# An antibody Fv against a MIP18 family-like domain

The site on this MIP18 family-like domain-containing protein, from unclassified Candidatus Omnitrophota, poses a problem of mixed chemistry. Built mostly from loops, it sets acidic side chains and exposed backbone among prolines, leucines and isoleucines. A binder has to cover greasy surface without stranding the polar groups beside it.

All structures and outcomes here come from prediction, so effects on binding are informed guesses and not measurements.

Target: MGTQLTREDVIAVAKQCFDPEIPVNIWDLGLIYDIDIPSGSDDVHIKMSLTSKACPAAQQIPEMLRSKLKVSGKTREIKIDLVFDPVWTPERISAEGKKKLGLLEE

Starting Fv: VH: QVQLQQSGAELVKPGASVKISCKASGYSFDYSQMNWVKQRPGKGLEWIGQIRVLFDNVNYNGKFKGKATLTADKSSSTAYMQFSSLTSEDSAVYFCARSPLKKPSGDIYWGQGTTLTVSS VL: DIQMTQTTSSLSASLGDRVSISCRASQDIKKYLNWYQQKPDGTVKLLIHYASNLRSGVPSRFSGSGFGTDYSLTITNLEQEDIATYFCQQDKSRRWTFGAGTKLEIK

Predicted starting complex, target first:
Amino acid sequence: MGTQLTREDVIAVAKQCFDPEIPVNIWDLGLIYDIDIPSGSDDVHIKMSLTSKACPAAQQIPEMLRSKLKVSGKTREIKIDLVFDPVWTPERISAEGKKKLGLLEE
Amino acid sequence: QVQLQQSGAELVKPGASVKISCKASGYSFDYSQMNWVKQRPGKGLEWIGQIRVLFDNVNYNGKFKGKATLTADKSSSTAYMQFSSLTSEDSAVYFCARSPLKKPSGDIYWGQGTTLTVSS
Amino acid sequence: DIQMTQTTSSLSASLGDRVSISCRASQDIKKYLNWYQQKPDGTVKLLIHYASNLRSGVPSRFSGSGFGTDYSLTITNLEQEDIATYFCQQDKSRRWTFGAGTKLEIK
Repeated sequence: MGTQLTREDVIAVAKQCFDPEIPVNIWDLGLIYDIDIPSGSDDVHIKMSLTSKACPAAQQIPEMLRSKLKVSGKTREIKIDLVFDPVWTPERISAEGKKKLGLLEE
Repeated sequence: QVQLQQSGAELVKPGASVKISCKASGYSFDYSQMNWVKQRPGKGLEWIGQIRVLFDNVNYNGKFKGKATLTADKSSSTAYMQFSSLTSEDSAVYFCARSPLKKPSGDIYWGQGTTLTVSS
Repeated sequence: DIQMTQTTSSLSASLGDRVSISCRASQDIKKYLNWYQQKPDGTVKLLIHYASNLRSGVPSRFSGSGFGTDYSLTITNLEQEDIATYFCQQDKSRRWTFGAGTKLEIK
């Protein structure tokens, strides 16, 4: 049993996980819809989406996130709900993500 | 498996408009860039512009800004280049070329080319 | 714009020869340099990306090298099918630029 995983810890790990086709991490891509860490719990509930249901490589992203969170040593159970409502759209991409994609004037 | 099928040759008069298509298959059309390149006989290759399909975001070579209009139709996986106010200087072969959003990559593919002849 | 220079416009060589084609960029392009072959029928194919990475299906007698501003394409054991024009192209920037091309002919 380690110190409790924080929302900031989950975000930091998500920033190390990348989409197979878009050169942006999954946090800046807006794929993380919700992070729920019940008070006093070692459990983490994550609701996330993918850029496409149909891309087999993208379907590996939830397990990549789970694995990286477990390496942190701070949690006992990670529940990841993969959802497609609302459908992911490019509007969910953060300002930093848009900058990396060259969609903002510098 | 990746194929870029361009529309057929065009013979048009000066001052007309033309729209060249490039139908894509075998890859994630939405998560890619479509480039357009001009080649006049005996000349090198000249980049016209690029559309990032997902964002409907276009970057033009300044030389072609106002002359060419790049669009894409996600539902048909087809990119388009429209020329206006054609002159004899626009007679050339035009290529579409797909590139991925991530670099570096060897996943760059070219269409077969579309010959445009502007004849007075 | 990043200018790409191929100073040799045409090359004449014999079957079995080794040839090299040079390409210079006006600024450091950090190996974001591609080589293309255009056959006489107009077909354009990528040979090499990222200066030295051979594309799948391209014969190993093609190779690329270079860094910074200076790059080269080498063809060994020249074959009849290698009659083509060879273009370098940078994709360091979103705006592609091409060398003027080098036409390879067999004596």

HC and LC mark the binder's heavy and light chains, each numbered sequentially. Every variant is compared with the parent, the best design up to that point.

## CDR-H1 and the acidic loop

The first substitution is HC Tyr31→His, where the tyrosine rests against target Glu21 and Ile22. The variant ranks far higher and becomes the parent. Histidine keeps both contacts and adds a hydrogen bond to target Thr51, while HC Leu54 gains target Ile22 and HC Phe55 loses target Pro90. The smaller, polar ring probably fits better between the acidic loop and the threonine.

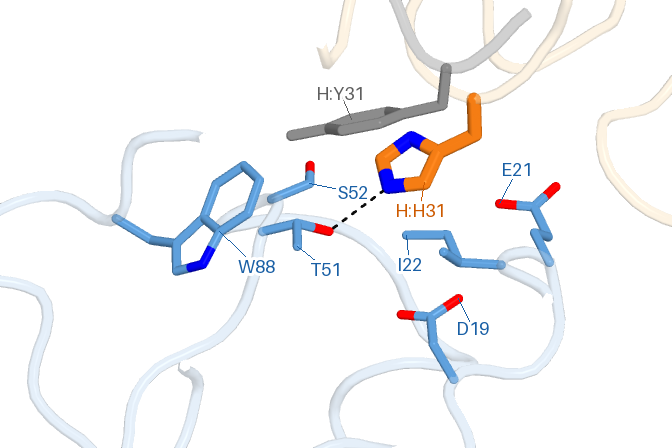
HC Tyr31→His near target Glu21, Ile22 and Thr51, with the old side chain gray, the new one orange and target residues blue. These views use one predicted model apiece and draw its polar contacts as dashes; the text counts only contacts that most of the models share.

## CDR-H2 and the hydrophobic patch

In the parent, HC Ser28 grazes target Glu21, HC Leu54 lies against target Ile22, Thr51 and Trp88, and HC Phe55 covers target Ile93, Leu101 and Leu103. Changed together as HC Ser28→Asp/Leu54→Phe/Phe55→Ile, they give a variant that is far inferior by the score. The aspartate makes only glancing contacts and the new phenylalanine reaches target Leu101, but the isoleucine trades target Ile93 and Leu101 for Pro90. Poorer coverage of that patch may contribute, as may an acid near target Glu21.

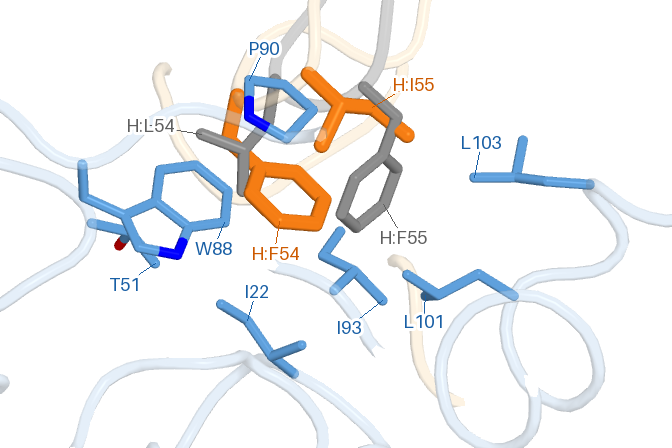
HC Leu54→Phe/Phe55→Ile with target Ile22, Trp88, Ile93, Leu101 and Leu103.

HC Leu54→Arg replaces only the leucine that meets target Ile22, Thr51 and Trp88. It underperforms badly in silico, and the complex has no reliable predicted arrangement. A long, charged side chain is presumably hard to accommodate in these largely nonpolar surroundings.

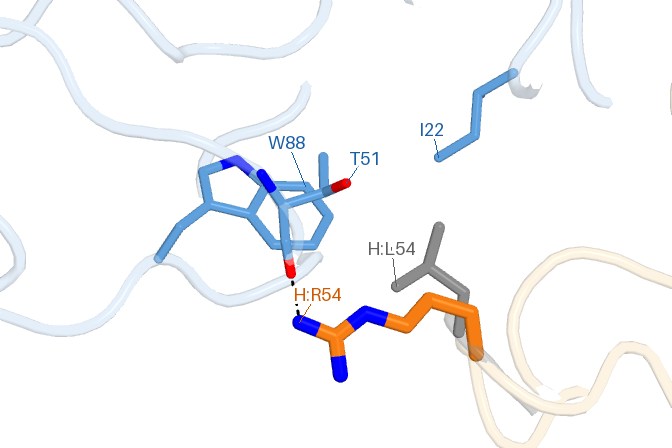
HC Leu54→Arg beside target Ile22, Thr51 and Trp88.

HC Phe55→Trp enlarges the ring on target Ile93, Leu101 and Leu103. This variant ranks far lower. Tryptophan touches the same residues, but its neighbours shift: HC Leu54 loses target Ile22 and Thr51, and HC Lys102 also loses Ile22. The indole seems to fit only by disturbing the packing around it.

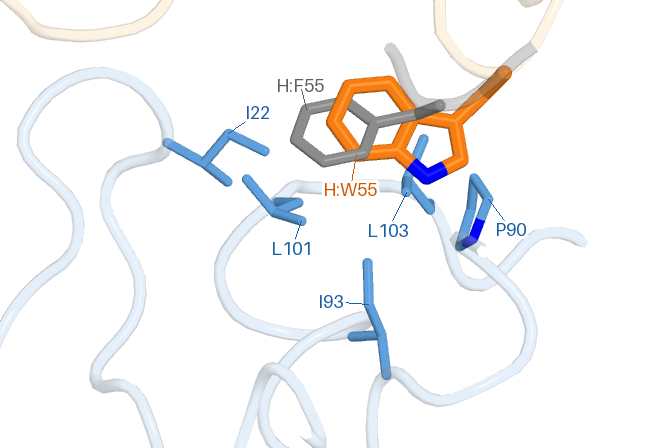
HC Phe55→Trp against target Ile93, Leu101 and Leu103.

With HC Phe55→Leu, an aliphatic side chain replaces the ring on that same patch. The result is inferior by the score. Like isoleucine earlier, leucine touches target Pro90 and Leu103 while giving up Ile93 and Leu101. Phenylalanine apparently has the reach to span the patch without tryptophan's bulk.

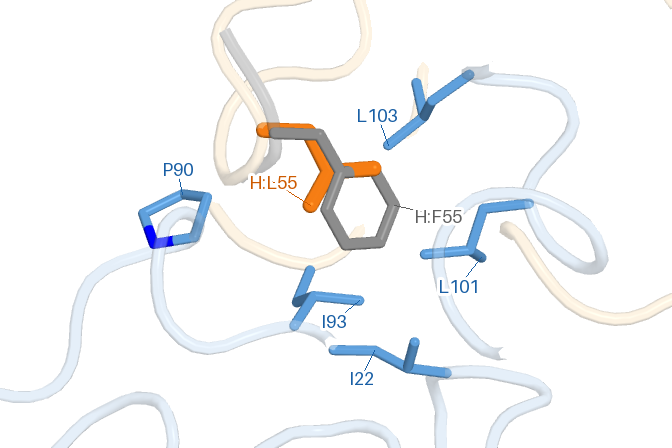
HC Phe55→Leu with target Pro90, Ile93, Leu101 and Leu103.

## Basic side chains and the target backbone

HC Arg52→Asp/Lys102→Ile, combined with LC Arg94→Leu, removes three positive charges. In the parent, HC Arg52 hydrogen-bonds to the backbone of target Leu101, and LC Arg94 brushes target Leu101 and Gly102. HC Lys102 bonds to the backbone of target Asp19 and Pro20 while lying along Pro20 through Pro23. The variant ranks far lower, with no dependable placement on the target. Losing these donors and charges near an acidic surface is a plausible cause, though no single substitution can be blamed.

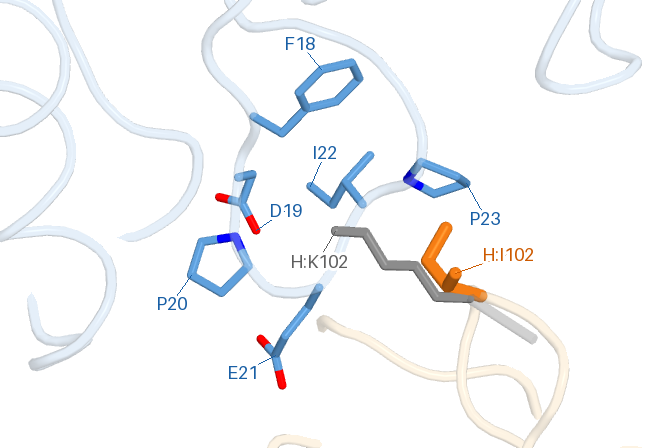
HC Lys102→Ile near target Asp19 through Pro23, with the variant laid onto the earlier design's pose.

HC Arg52→Leu/Asn57→Trp/Lys102→Asn replaces the same two heavy-chain backbone donors, along with the asparagine that touches target Leu103. It too underperforms by a wide margin in silico, and its docking is uncertain. Both this variant and the previous one lack HC Lys102, whose reach and charge asparagine cannot supply, but both also alter HC position 52, so the cause stays open.

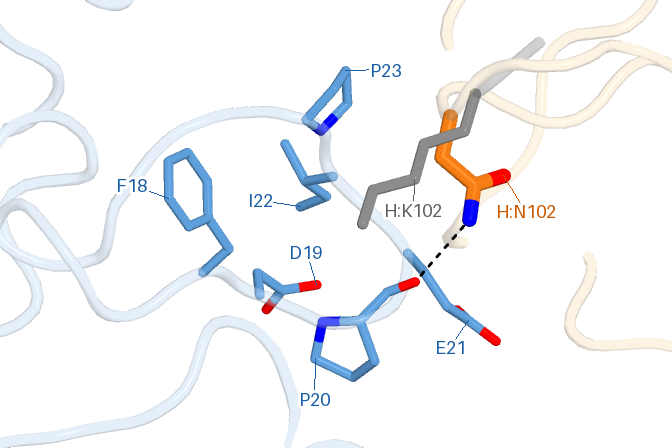
HC Lys102→Asn beside target Asp19, Pro20, Glu21, Ile22 and Pro23.

## The flanks of CDR-H1 and CDR-H2

HC Ser28→Phe puts a ring where the serine only skims target Glu21. Superior by the score, this variant becomes the parent. The phenylalanine settles on target Ala54, Cys55 and Pro56. HC His31 gains a hydrogen bond to target Glu21, while HC Lys102 loses its bond to the target Asp19 backbone. The likely benefit is burial of a nonpolar surface that serine leaves uncovered.

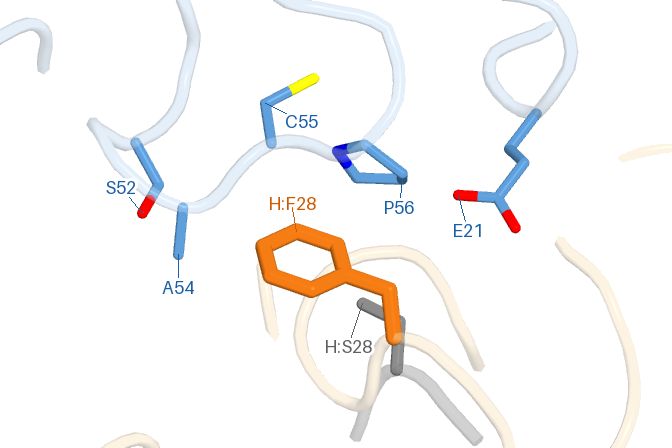
HC Ser28→Phe with target Glu21, Ala54, Cys55 and Pro56.

Next comes HC Arg52→Lys/Leu54→Val/Asn57→Phe. The arginine bonds to the target Leu101 backbone, the leucine now touches target Thr51 and Trp88, and the asparagine meets target Leu103. The variant ranks higher, and all three substitutions are carried forward.

Lysine gives up the backbone bond to lie against target Leu103, valine keeps only target Thr51, and the new phenylalanine covers target Leu103 and Leu104. HC Phe55 extends to target Leu29 and Trp88, and HC His31 to target Cys55. Broader hydrophobic packing may explain the gain, which belongs to the set as a whole. The arginine's hydrogen bond is evidently dispensable in this setting.

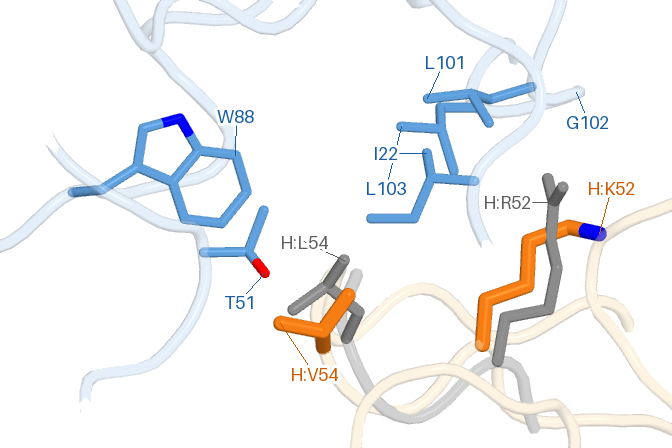
HC Arg52→Lys/Leu54→Val near target Thr51, Trp88, Leu101 and Leu103.

HC Phe28→Trp/Lys52→Thr/Phe57→Arg changes the ring on target Ser52, Ala54, Cys55 and Pro56, together with two side chains on target Leu103, of which the phenylalanine also reaches Leu104. In silico it falls far below the parent. Tryptophan keeps the old ring's contacts, but threonine makes no lasting contact and arginine retains only target Leu103. LC Arg94 also loses a hydrogen bond to the target Leu104 backbone. The pattern suggests a looser hold on the target's C-terminal loop.

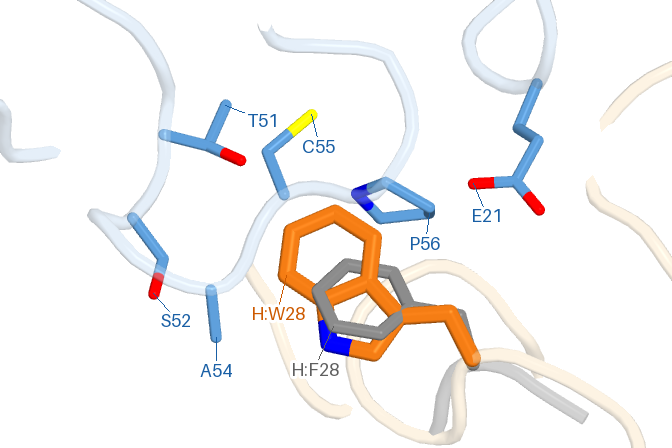
HC Phe28→Trp against target Ser52, Ala54, Cys55 and Pro56.

## Around the heavy-chain loops

HC Leu101→Asn alters a CDR-H3 residue that lightly touches target Glu21, Ile22 and Pro23. The variant ranks lower. Asparagine still grazes target Glu21 and Pro23, and HC Phe55 exchanges target Leu29 for Ile22. These small changes do not clearly explain the result; the leucine may help shape its own loop.

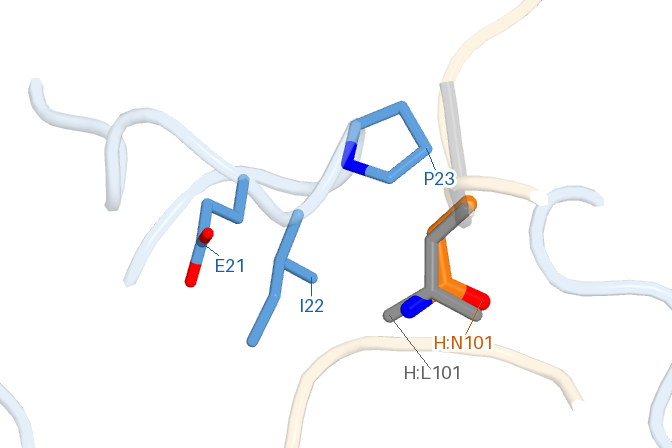
HC Leu101→Asn beside target Glu21, Ile22 and Pro23.

HC His31→Tyr/Lys52→Met/Val54→Leu restores two starting residues and removes a charge. The parent's histidine hydrogen-bonds to target Glu21 and Thr51 and touches Ile22 and Cys55, its lysine lies on target Leu103, and its valine on target Thr51. By the score, the variant is much inferior.

Tyrosine bonds to target Thr51 but not Glu21, so the Thr51 bond alone is unlikely to explain histidine's earlier advantage. Methionine keeps target Leu103 and leucine regains target Trp88, yet HC Phe57 and LC Arg94 both lose their interactions with target Leu104. The outcome fits a preference for histidine without isolating it.

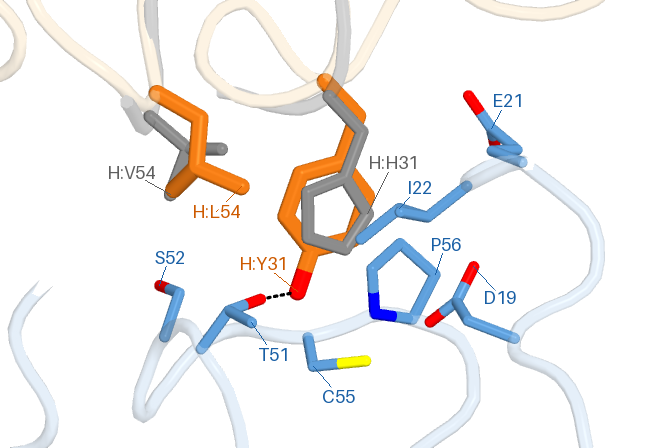
HC His31→Tyr/Val54→Leu with target Glu21, Ile22, Thr51 and Cys55.

HC Asp30→Trp/Phe55→Leu/Leu101→Ile involves all three heavy-chain loops. The aspartate hydrogen-bonds to target Ser52, the phenylalanine spans target Leu29, Trp88, Ile93, Leu101 and Leu103, and the leucine skirts target Glu21 through Pro23. This combination ranks far lower and cannot be placed with confidence. Leucine at HC position 55 was already unfavourable alone, and swapping a small hydrogen-bonding residue for a bulky indole may add to the cost.

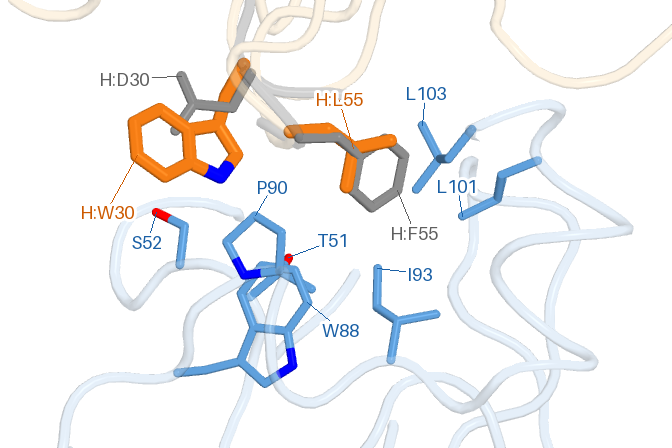
HC Asp30→Trp/Phe55→Leu near target Ser52, Trp88, Ile93, Leu101 and Leu103.

The reversion HC Phe28→Ser takes the ring off target Ser52, Ala54, Cys55 and Pro56. It underperforms in silico. Serine forms a hydrogen bond to target Glu21, but that apparently does not repay the lost packing, in agreement with the forward substitution.

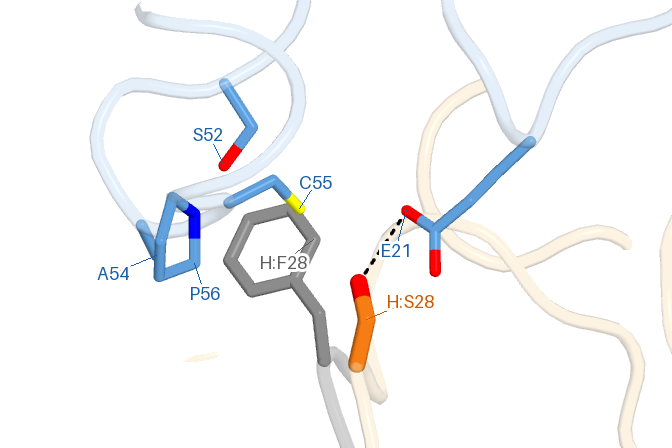
HC Phe28→Ser with target Glu21, Ser52, Ala54, Cys55 and Pro56.

HC Leu101→Asp introduces an acid where the leucine just reaches target Glu21, Ile22 and Pro23. The parent again ranks higher. Aspartate does settle against target Pro23, so lack of contact is no explanation. Repulsion from target Glu21 is possible, but since neutral asparagine also fares worse, the simpler inference is that this position prefers a nonpolar side chain.

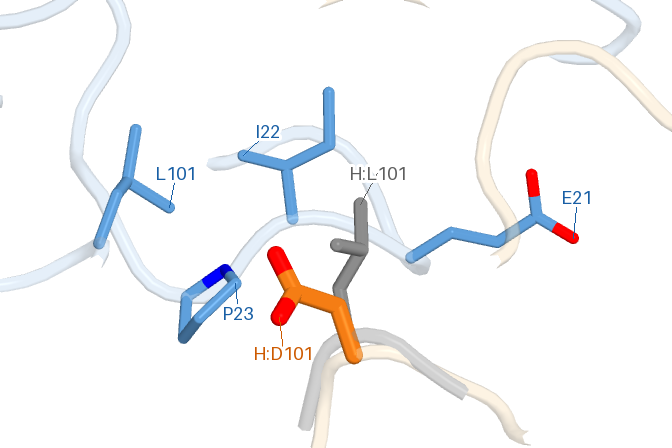
HC Leu101→Asp beside target Glu21, Ile22 and Pro23.

HC Val54→Ala trims the side chain that touches target Thr51. The two designs are about level by the score, and the parent is kept. Alanine only brushes target Trp88 and Pro90, and LC Arg94 loses its salt bridge and packing with target Glu106. Neither that bridge nor the valine's contact seems to contribute much.

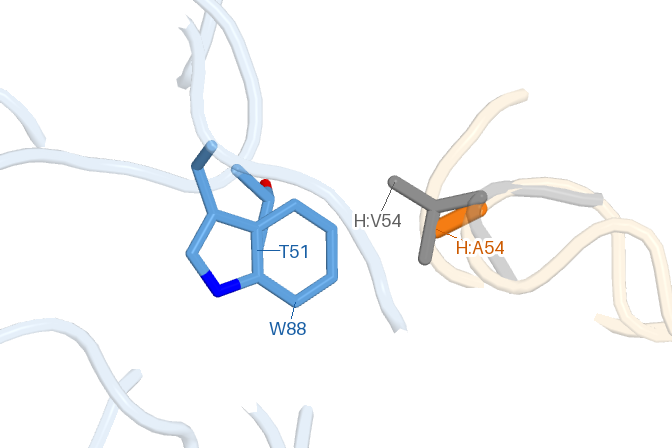
HC Val54→Ala near target Thr51 and Trp88.

HC Phe28→Ile offers a branched hydrophobe in place of the ring on target Ser52, Ala54, Cys55 and Pro56. The variant is inferior by the score. Isoleucine keeps target Ala54 and Cys55 but misses Ser52 and Pro56. Hydrophobicity alone appears insufficient, and a flat ring that reaches the proline probably matters.

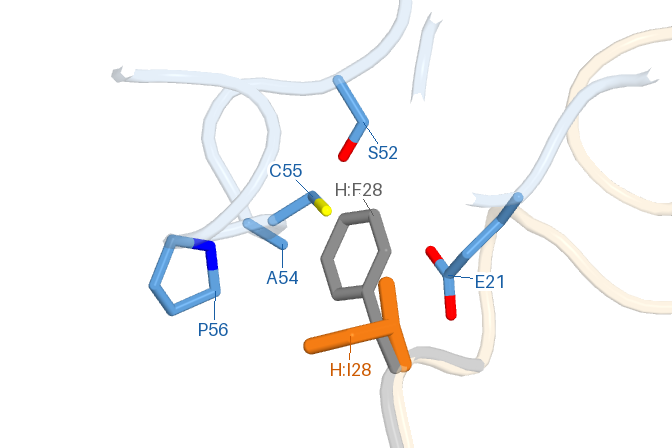
HC Phe28→Ile against target Ser52, Ala54, Cys55 and Pro56.

HC His31→Lys/Phe57→His/Lys102→His replaces the histidine bonded to target Glu21 and Thr51, the ring on target Leu103 and Leu104, and the lysine that bonds to the target Pro20 backbone and runs along Glu21 through Pro23. It ranks far lower. The new lysine forms a salt bridge with target Asp19 but makes neither of the old hydrogen bonds. The histidines at HC positions 57 and 102 keep only target Leu103 and Pro23, respectively. One new ion pair presumably cannot offset losses in all three loops.

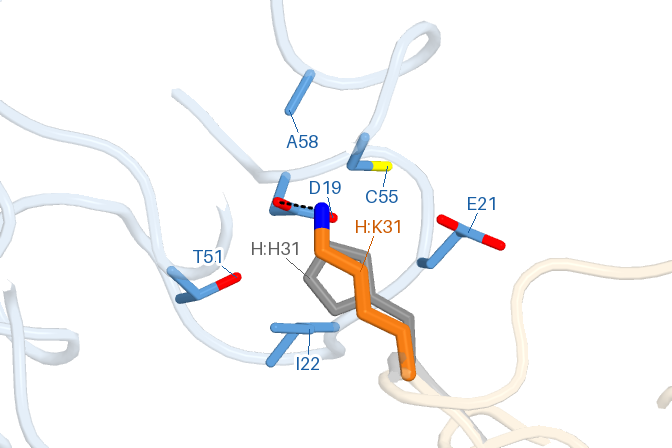
HC His31→Lys with target Asp19, Glu21, Ile22, Thr51 and Cys55.

## What the site asks of a binder

The best design carries HC Ser28→Phe/Tyr31→His/Arg52→Lys/Leu54→Val/Asn57→Phe and an unchanged light chain. It ranks far higher than the starting Fv, with a confidently predicted interface.

Final Fv: VH: QVQLQQSGAELVKPGASVKISCKASGYFFDHSQMNWVKQRPGKGLEWIGQIKVVFDFVNYNGKFKGKATLTADKSSSTAYMQFSSLTSEDSAVYFCARSPLKKPSGDIYWGQGTTLTVSS VL: DIQMTQTTSSLSASLGDRVSISCRASQDIKKYLNWYQQKPDGTVKLLIHYASNLRSGVPSRFSGSGFGTDYSLTITNLEQEDIATYFCQQDKSRRWTFGAGTKLEIK

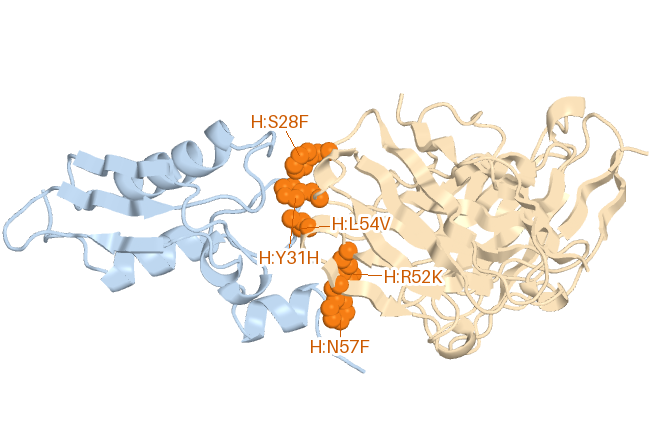
The final complex, with the target pale blue, the binder pale orange and side chains that differ from the start as orange spheres.

The predictions favour a compact polar ring between two aromatic anchors. HC His31 hydrogen-bonds to target Glu21 and Thr51. On one side, HC Phe28 covers target Ala54, Cys55 and Pro56, outperforming serine and isoleucine. On the other, HC Phe55 spans the patch around target Ile93, Leu101 and Leu103, where leucine seems too small and tryptophan too large. HC position 54 can be small and nonpolar, with valine and alanine about equal.

Other preferences are less certain because they rest on combined substitutions. The model favours HC Lys52 and Phe57 against the target's C-terminal leucines, and retains HC Asp30 at target Ser52, HC Lys102 along the target's acidic loop and LC Arg94 at the backbone of target Gly102 and Leu104.

The predictions argue against arginine at HC position 54, asparagine or aspartate in place of HC Leu101, and removing several basic side chains at once. They also give little reason to trade a well-fitted ring for one extra hydrogen bond or salt bridge.